Client: Which surface of the target, a DUF2442 domain-containing protein, does this 69-residue minibinder cover?

Target: MTPSAPWRVTDVQPLPDYRLKVRFRDKTEGIVDLSRLVTGEGAGVFAALRDPALFAQVRVECGAVTWPGGLDLAPDAMHEVIRQRGEWVPD

Starting binder: GIEIKVYPLDEDDEYVKVEIYEDGKLIIEAEAYSPNSKDIKRLRKFFKKYGLGNLSMRSMLRIAKKLFQ

The predicted pose of the binder on its target:
């Protein structure tokens, strides 16, 4: 029996320097470093997170790391990399 | 242009089938009900060029449908 949706995020904590500490349903834990994604020229929709007040309002919604306004991060992609390497650094 | 169709695969709309057409021709057909599947990775690769590849599947599809209306 495969556990239901082990990649769902259950906890998130904002850290300095565009980082997050995350925990998943299967108890995997790790770090997300968004510095490259948020500060890069290709930030797109993620450029909004340059505002530290918005970044700090991160929470879990529907199993994903989410900010007010509906911006979120792929929990499946995050889980895959963190399970293997302990840290996800998307760009 | 690009047209995206999303079909529910279960009663709660938690799992979906996604069809992407280019100029009327189906170019991607994916079932997004198995996490980390090849189908989900194909969708993320396609949407990465539009800046949407790091979003959750739900958000990626929501925004993509508005983008290609």
């Amino acid at each position: 029996m495969t556990p239901s949706a082990p990649w769902r995020v259950t906890d998130v904590q904002p850290l300095p320097d565009y980082r997050l500490k995350v925990r998943f349903r299967d108890k995997t834990e790790g770090i997300v470093d968004l510095s490259r994604l948020v500060t890069g020229e290709g930030a797109g929709v993620f450029a909004a997170l340059r505002d530290p007040a918005l970044f700090a309002q991160v929470r879990v919604e529907c199993g994903a790391v989410t900010w007010p306004g509906g911006l979120d991060l792929a929990p499946d992609a995050m889980h895959e990399v963190i399970r293997q390497r302990g840290e996800w650094v998307p760009d | 242009g690009i047209e995206i169709k999303v079909y529910p695969l279960d009663e709660d709309d938690e799992y979906v089938k996604v069809e992407i057409y280019e100029d009327g021709k189906l170019i991607i057909e994916a079932e997004a009900y198995s996490p980390n599947s090849k189908d989900i990775k194909r969708l993320r690769k396609f949407f990465k060029k539009y800046g949407l590849g790091n979003l959750s599947m739900r958000s990626m599809l929501r925004i993509a449908k508005k983008l290609f209306q």

Consultant: It covers a mixed acidic and aromatic patch. Binder S56 and S59 hydrogen-bond to target D72, while R44 and K41 form salt bridges with target D76 and E80. Binder N54 and L55 lie against target F46, P35 against target W7, and N36 against target D76. All structures and binding changes here are computed, with no measurement to confirm them.

Client: The first variant changes the binder's N to L at position 36 and R to K at position 44. Both original residues contact target D76. What happens?

Consultant: Predicted binding is greatly reduced, and no reliable pose emerges. Lysine keeps the charge, so arginine's shape or asparagine's polarity may matter.

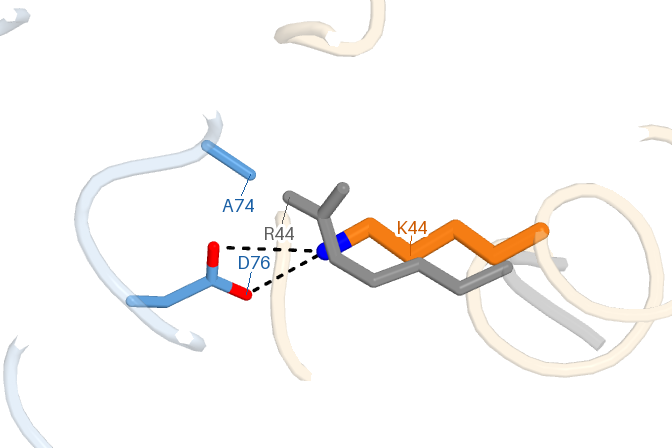
R to K at position 44 near target A74 and D76, with the old side chain gray, the new one orange and target residues blue. Here and below, any dashes link polar atoms that lie close in one sampled model; a bond that most other predictions lack is treated as absent in the text.

Client: And N to L at position 36 with R to N at position 44, the same partners of target D76?

Consultant: This is expected to hurt badly too, leaving the binder's placement uncertain. Leucine may suit the acidic surface poorly, but the arginine is also gone both times.

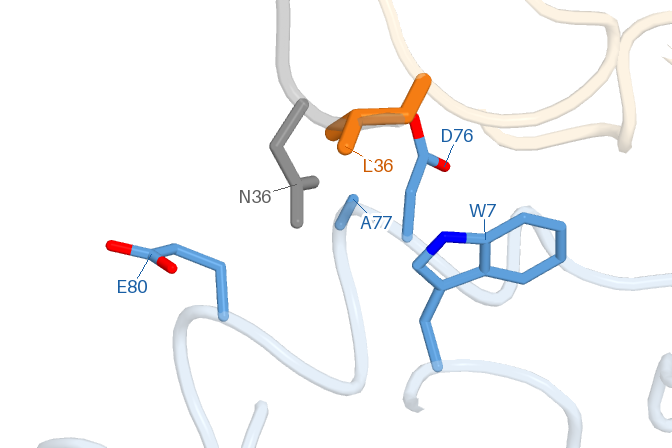
N to L at position 36 near target W7, D76, A77 and E80.

Client: What about K to E at position 38, which has no stable contact, and S to T at position 56, which bonds to target D72?

Consultant: Predicted binding is essentially unchanged, so the start remains the incumbent, the best design so far. Threonine keeps a hydroxyl and both hydrogen bonds. Binder K41 loses its salt bridge, apparently at little cost.

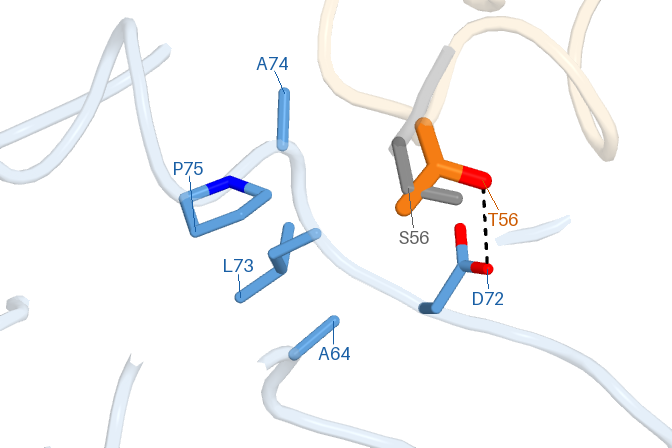
S to T at position 56 near target D72.

Client: Take G to M at position 1, off the interface, and P to V at position 35, which rests on target W7.

Consultant: Predicted binding is reduced. M1 makes no lasting contact and V35 only grazes the tryptophan. Proline's ring may fit it better or stiffen the loop.

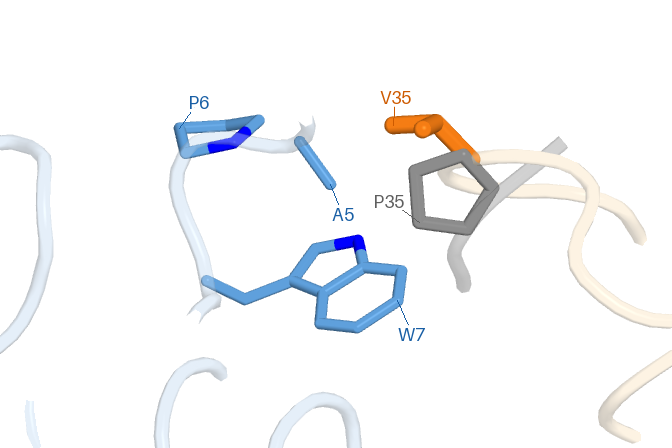
P to V at position 35 near target A5, P6 and W7.

Client: How about R to P at position 44, which pairs with target D76, and R to K at position 58, which brushes target C62?

Consultant: The pair is expected to hurt, and gives no dependable pose. Proline removes the charge and probably distorts the binder's first helix.

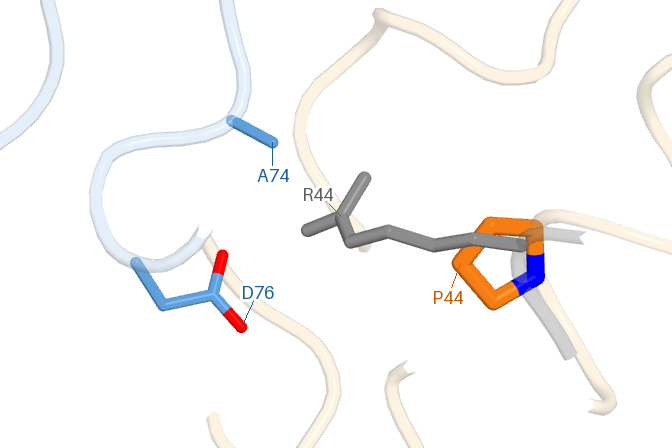
R to P at position 44 near target A74 and D76.

Client: Next is K to G at position 41, the partner of target E80, with L to Y at position 55, against target F46.

Consultant: Predicted binding is sharply reduced, with no clear docking. Glycine could loosen the helix, and tyrosine may be too bulky for leucine's site.

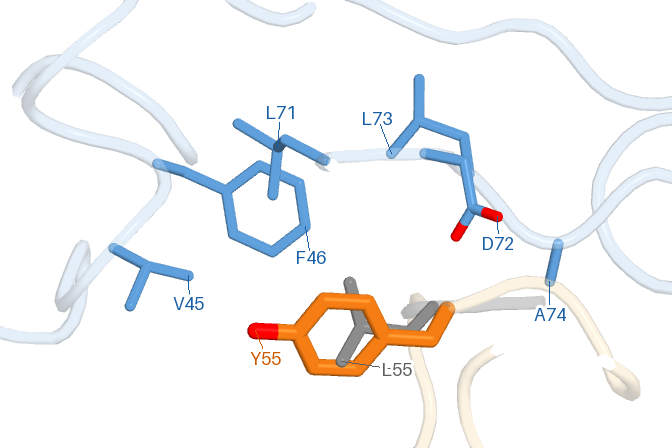
L to Y at position 55 near target V45, F46 and L71.

Client: In the second helix, what of R to D at position 58, which brushes target C62, and I to R at position 63, which lacks a stable contact?

Consultant: Predicted binding is improved, making this the incumbent. D58 has no steady partner, and R63 skims target V45, G69, G70 and L71. Such light contacts hardly explain the gain.

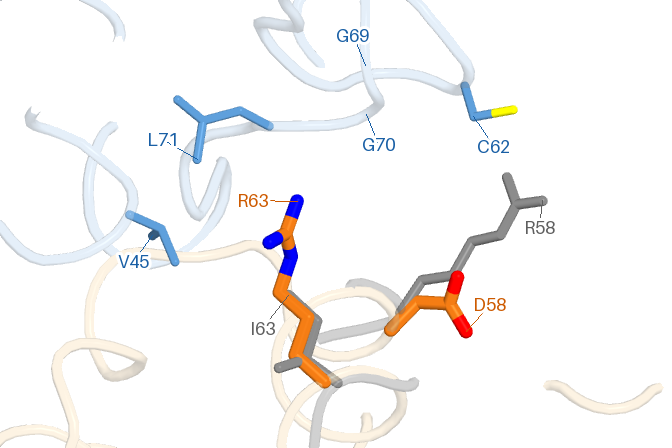
I to R at position 63 and R to D at position 58 near target V45, C62 and G70.

Client: From there, K to Y at position 5, off the interface, with P to V at position 35, now against target W7 and D76?

Consultant: That is expected to hurt. Neither new residue holds a contact, although binder R44 gains one with target A74. Losing proline's packing is again a plausible cause.

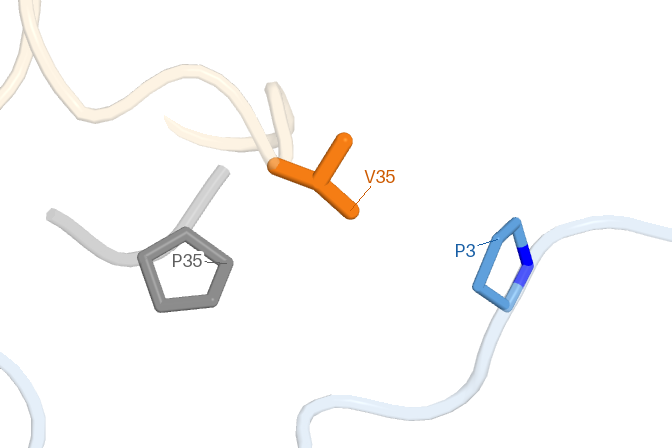
P to V at position 35 near target P3, with the old binder laid onto the new pose.

Client: And I to L at position 28, a strand site without target contact, plus I to V at position 40, which grazes target D76?

Consultant: These are expected to help, and both join the incumbent. Their own contacts stay as they were, but binder N36 gains a backbone hydrogen bond to target D76, perhaps through subtle repacking.

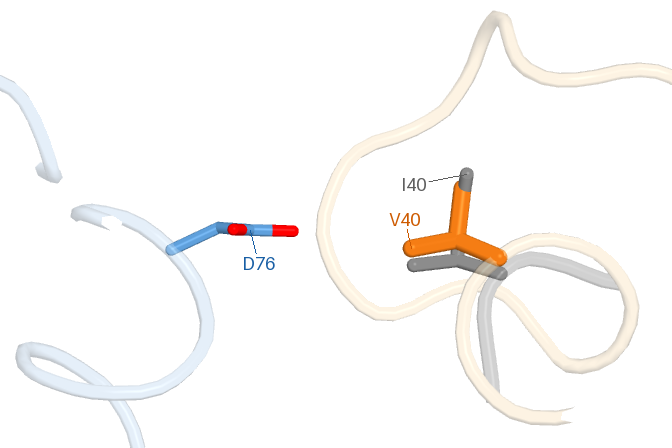
I to V at position 40 near target D76.

Client: What about P to V at position 35, on target W7 and D76, with L to F at position 55, on target V45 and F46?

Consultant: Predicted binding is greatly reduced. F55 also reaches target L71, and R63 bonds to the backbone of target G70, but V35 disengages and binder N36 loses its hold on target D76. The larger ring may shift the binder.

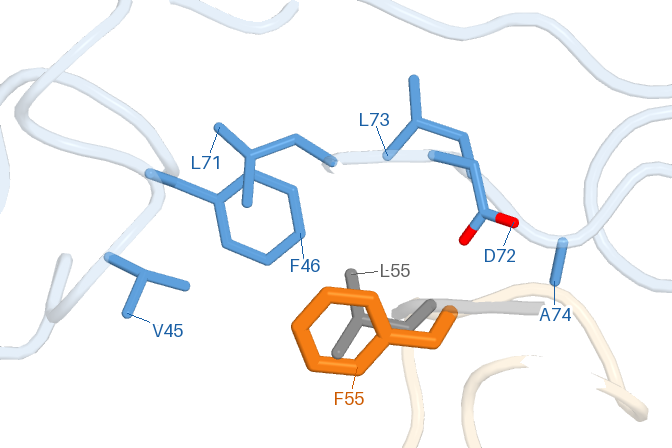
L to F at position 55 near target V45, F46 and L71.

Client: Suppose L to F at position 55, on that same patch, comes with S to G at position 56, bonded to target D72.

Consultant: A large reduction in binding is predicted. F55 adds contacts with target L71 and D72, but glycine keeps only the backbone hydrogen bond, and binder N54 leaves target W88. Both the bulk and the missing hydroxyl could contribute.

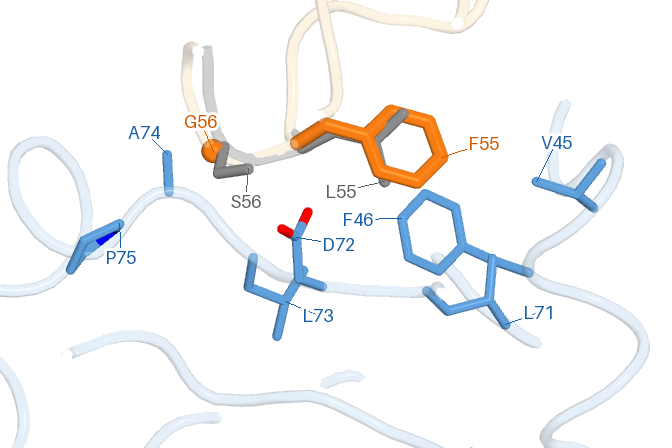
L to F at position 55 and S to G at position 56 near target F46 and D72.

Client: How do D to N at position 12 and Y to K at position 33 fare? Neither loop residue steadily touches the target.

Consultant: Predicted binding is improved, and the incumbent takes both. Neither gains a contact to explain it, though a more positive binder may suit this acidic surface.

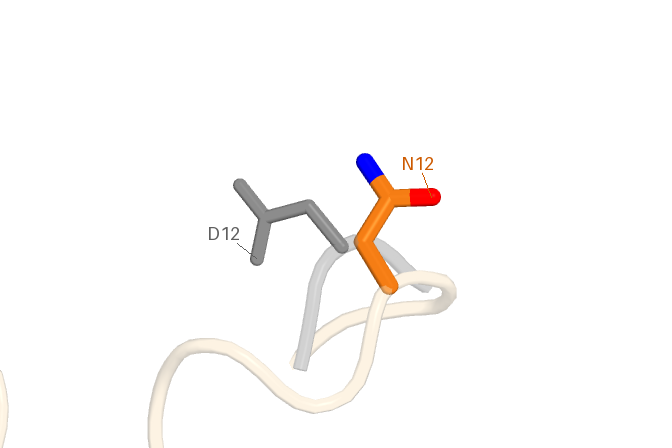
D to N at position 12, with no target residue close enough to draw.

Client: Then S to T at position 56, bonded to target D72, with R to I at position 63, which skims target V45 and G69 through L71?

Consultant: Predicted binding is about unchanged, so the incumbent stays. Threonine again preserves both bonds, while I63 has no stable contact. Arginine's light touches therefore seem dispensable.

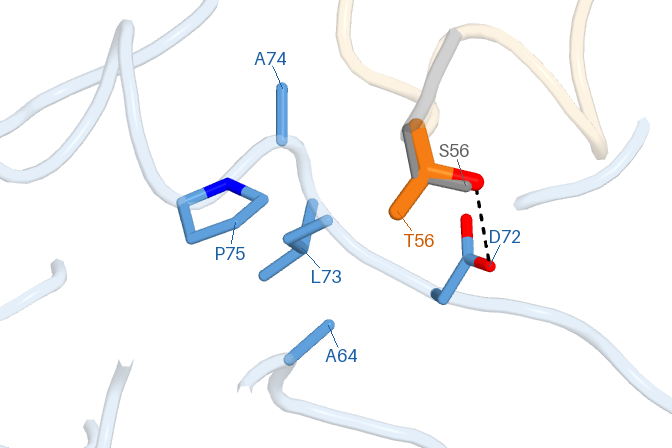
S to T at position 56 near target D72 and L73.

Client: Consider V to K at position 40, grazing target D76, and L to Y at position 55, against target F46.

Consultant: This is expected to hurt severely. As with the earlier tyrosine variant, the pose is unresolved. The ring may crowd the interface, or lysine may disrupt helix packing.

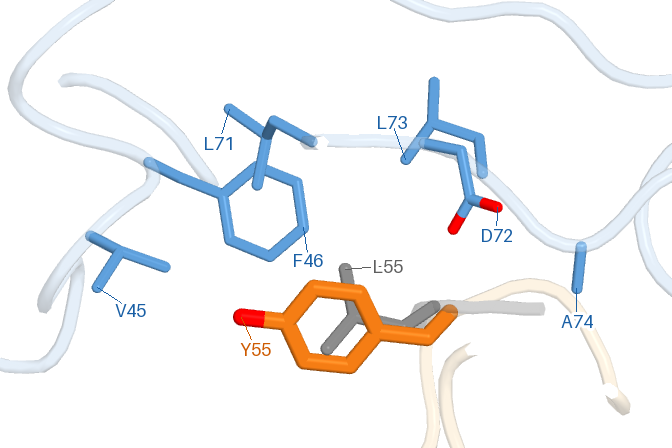
L to Y at position 55 near target V45 and F46.

Client: What of N to Q at position 54 and S to M at position 56? The asparagine nestles against target L37, F46 and W88 and bonds backbone to backbone with target A74. The serine holds target D72.

Consultant: Predicted binding is much reduced, without a trustworthy pose. Longer side chains may not fit this loop's site, and methionine has no hydroxyl.

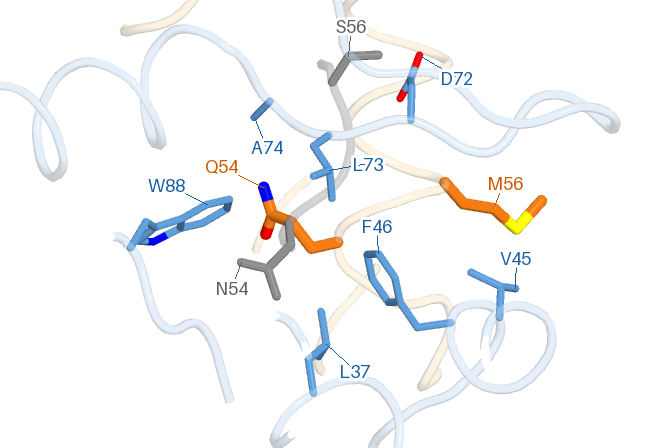
N to Q at position 54 and S to M at position 56 near target F46, D72 and W88.

Client: And L to V at position 52, just brushing target V45, with S to I at position 56, bonded to target D72?

Consultant: These mutations are expected to hurt greatly, and the binder cannot be placed reliably. Isoleucine branches like the tolerated threonine but is larger and nonpolar, which hints at a need for a small hydroxyl side chain.

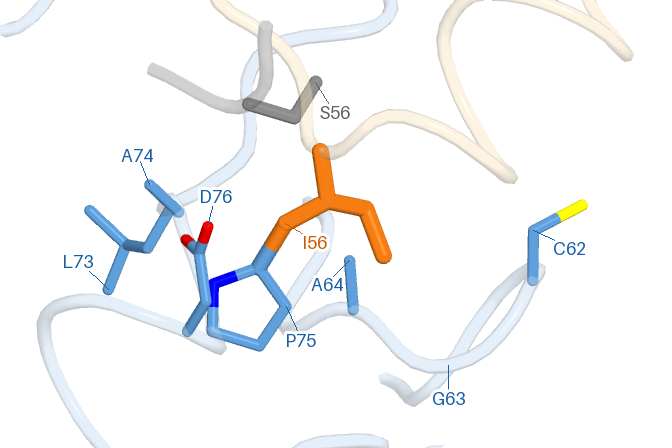
S to I at position 56 near target A64, L73 and A74.

Client: How about N to K at position 36, which contacts target D76, A77 and E80, with L to F at position 55, on target F46?

Consultant: Predicted binding is strongly reduced. K36 lands near target R83, where like charges probably repel. F55 spreads onto target V45 and L71, while binder K48 loses its packing against target D91.

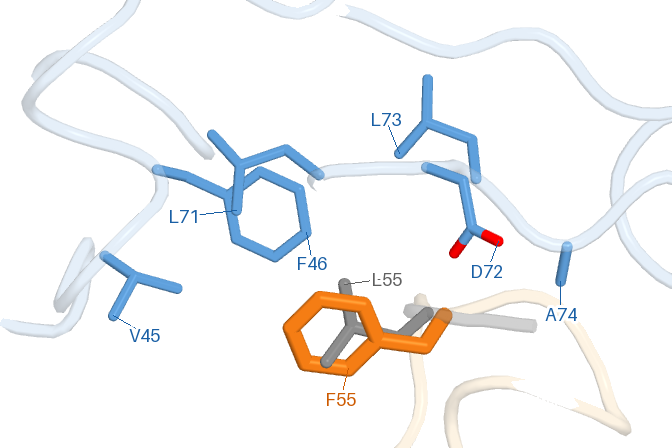
L to F at position 55 near target F46 and L71.

Client: And K to N at position 41, paired with target E80, alongside L to F at position 55, on target F46?

Consultant: Here too, predicted binding is greatly reduced. F55 makes the same extra contacts, but the salt bridge disappears, binder N36 loses target A77 and E80, and binder K48 no longer packs against target D91. Phenylalanine may gain local contact at the expense of the wider fit, though it never appears as the only mutation.

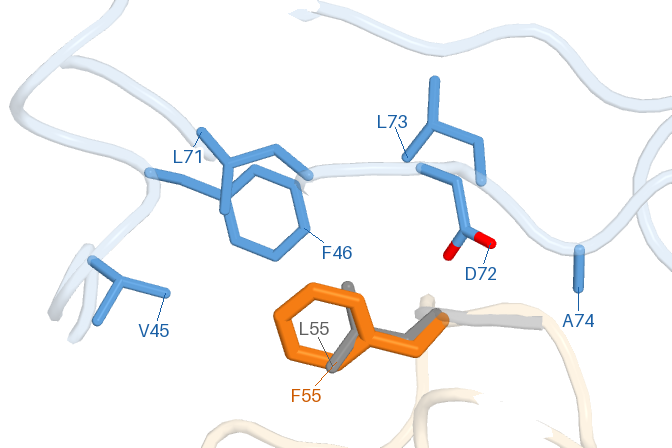
L to F at position 55 near target V45, F46 and L71.

Client: Which design is best overall?

Consultant: The incumbent, whose predicted binding is greatly improved over the start. It carries D to N at position 12, I to L at position 28, Y to K at position 33, I to V at position 40, R to D at position 58 and I to R at position 63.

Final binder: GIEIKVYPLDENDEYVKVEIYEDGKLILEAEAKSPNSKDVKRLRKFFKKYGLGNLSMDSMLRRAKKLFQ

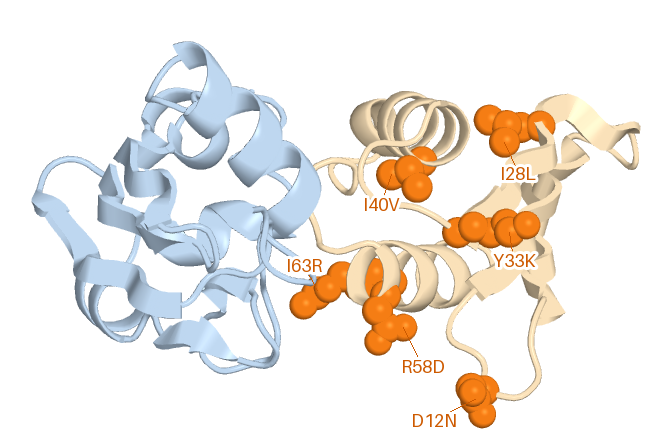
The final complex, with the target pale blue, the binder pale orange and side chains that differ from the start as orange spheres.

Client: So what does this target want from a binder?

Consultant: The predictions favor keeping the central contacts and adjusting around them. In one binder loop, that means asparagine at 54 against target L37, F46 and W88, leucine at 55 on target F46, and serine or threonine at 56, joining binder S59 in bonding to target D72. In the other, they favor proline at 35 on target W7 and asparagine at 36 bonding to target D76 and A77. The first helix offers positive side chains, K41, R44 and K48, to target E80, D76 and D91 respectively, although the E80 bridge seems expendable.

Since the mutations come in pairs, individual blame is tentative. Still, the predictions argue against aromatic rings at 55, losing the hydroxyl at 56, valine at 35, leucine or lysine at 36, and replacing arginine at 44.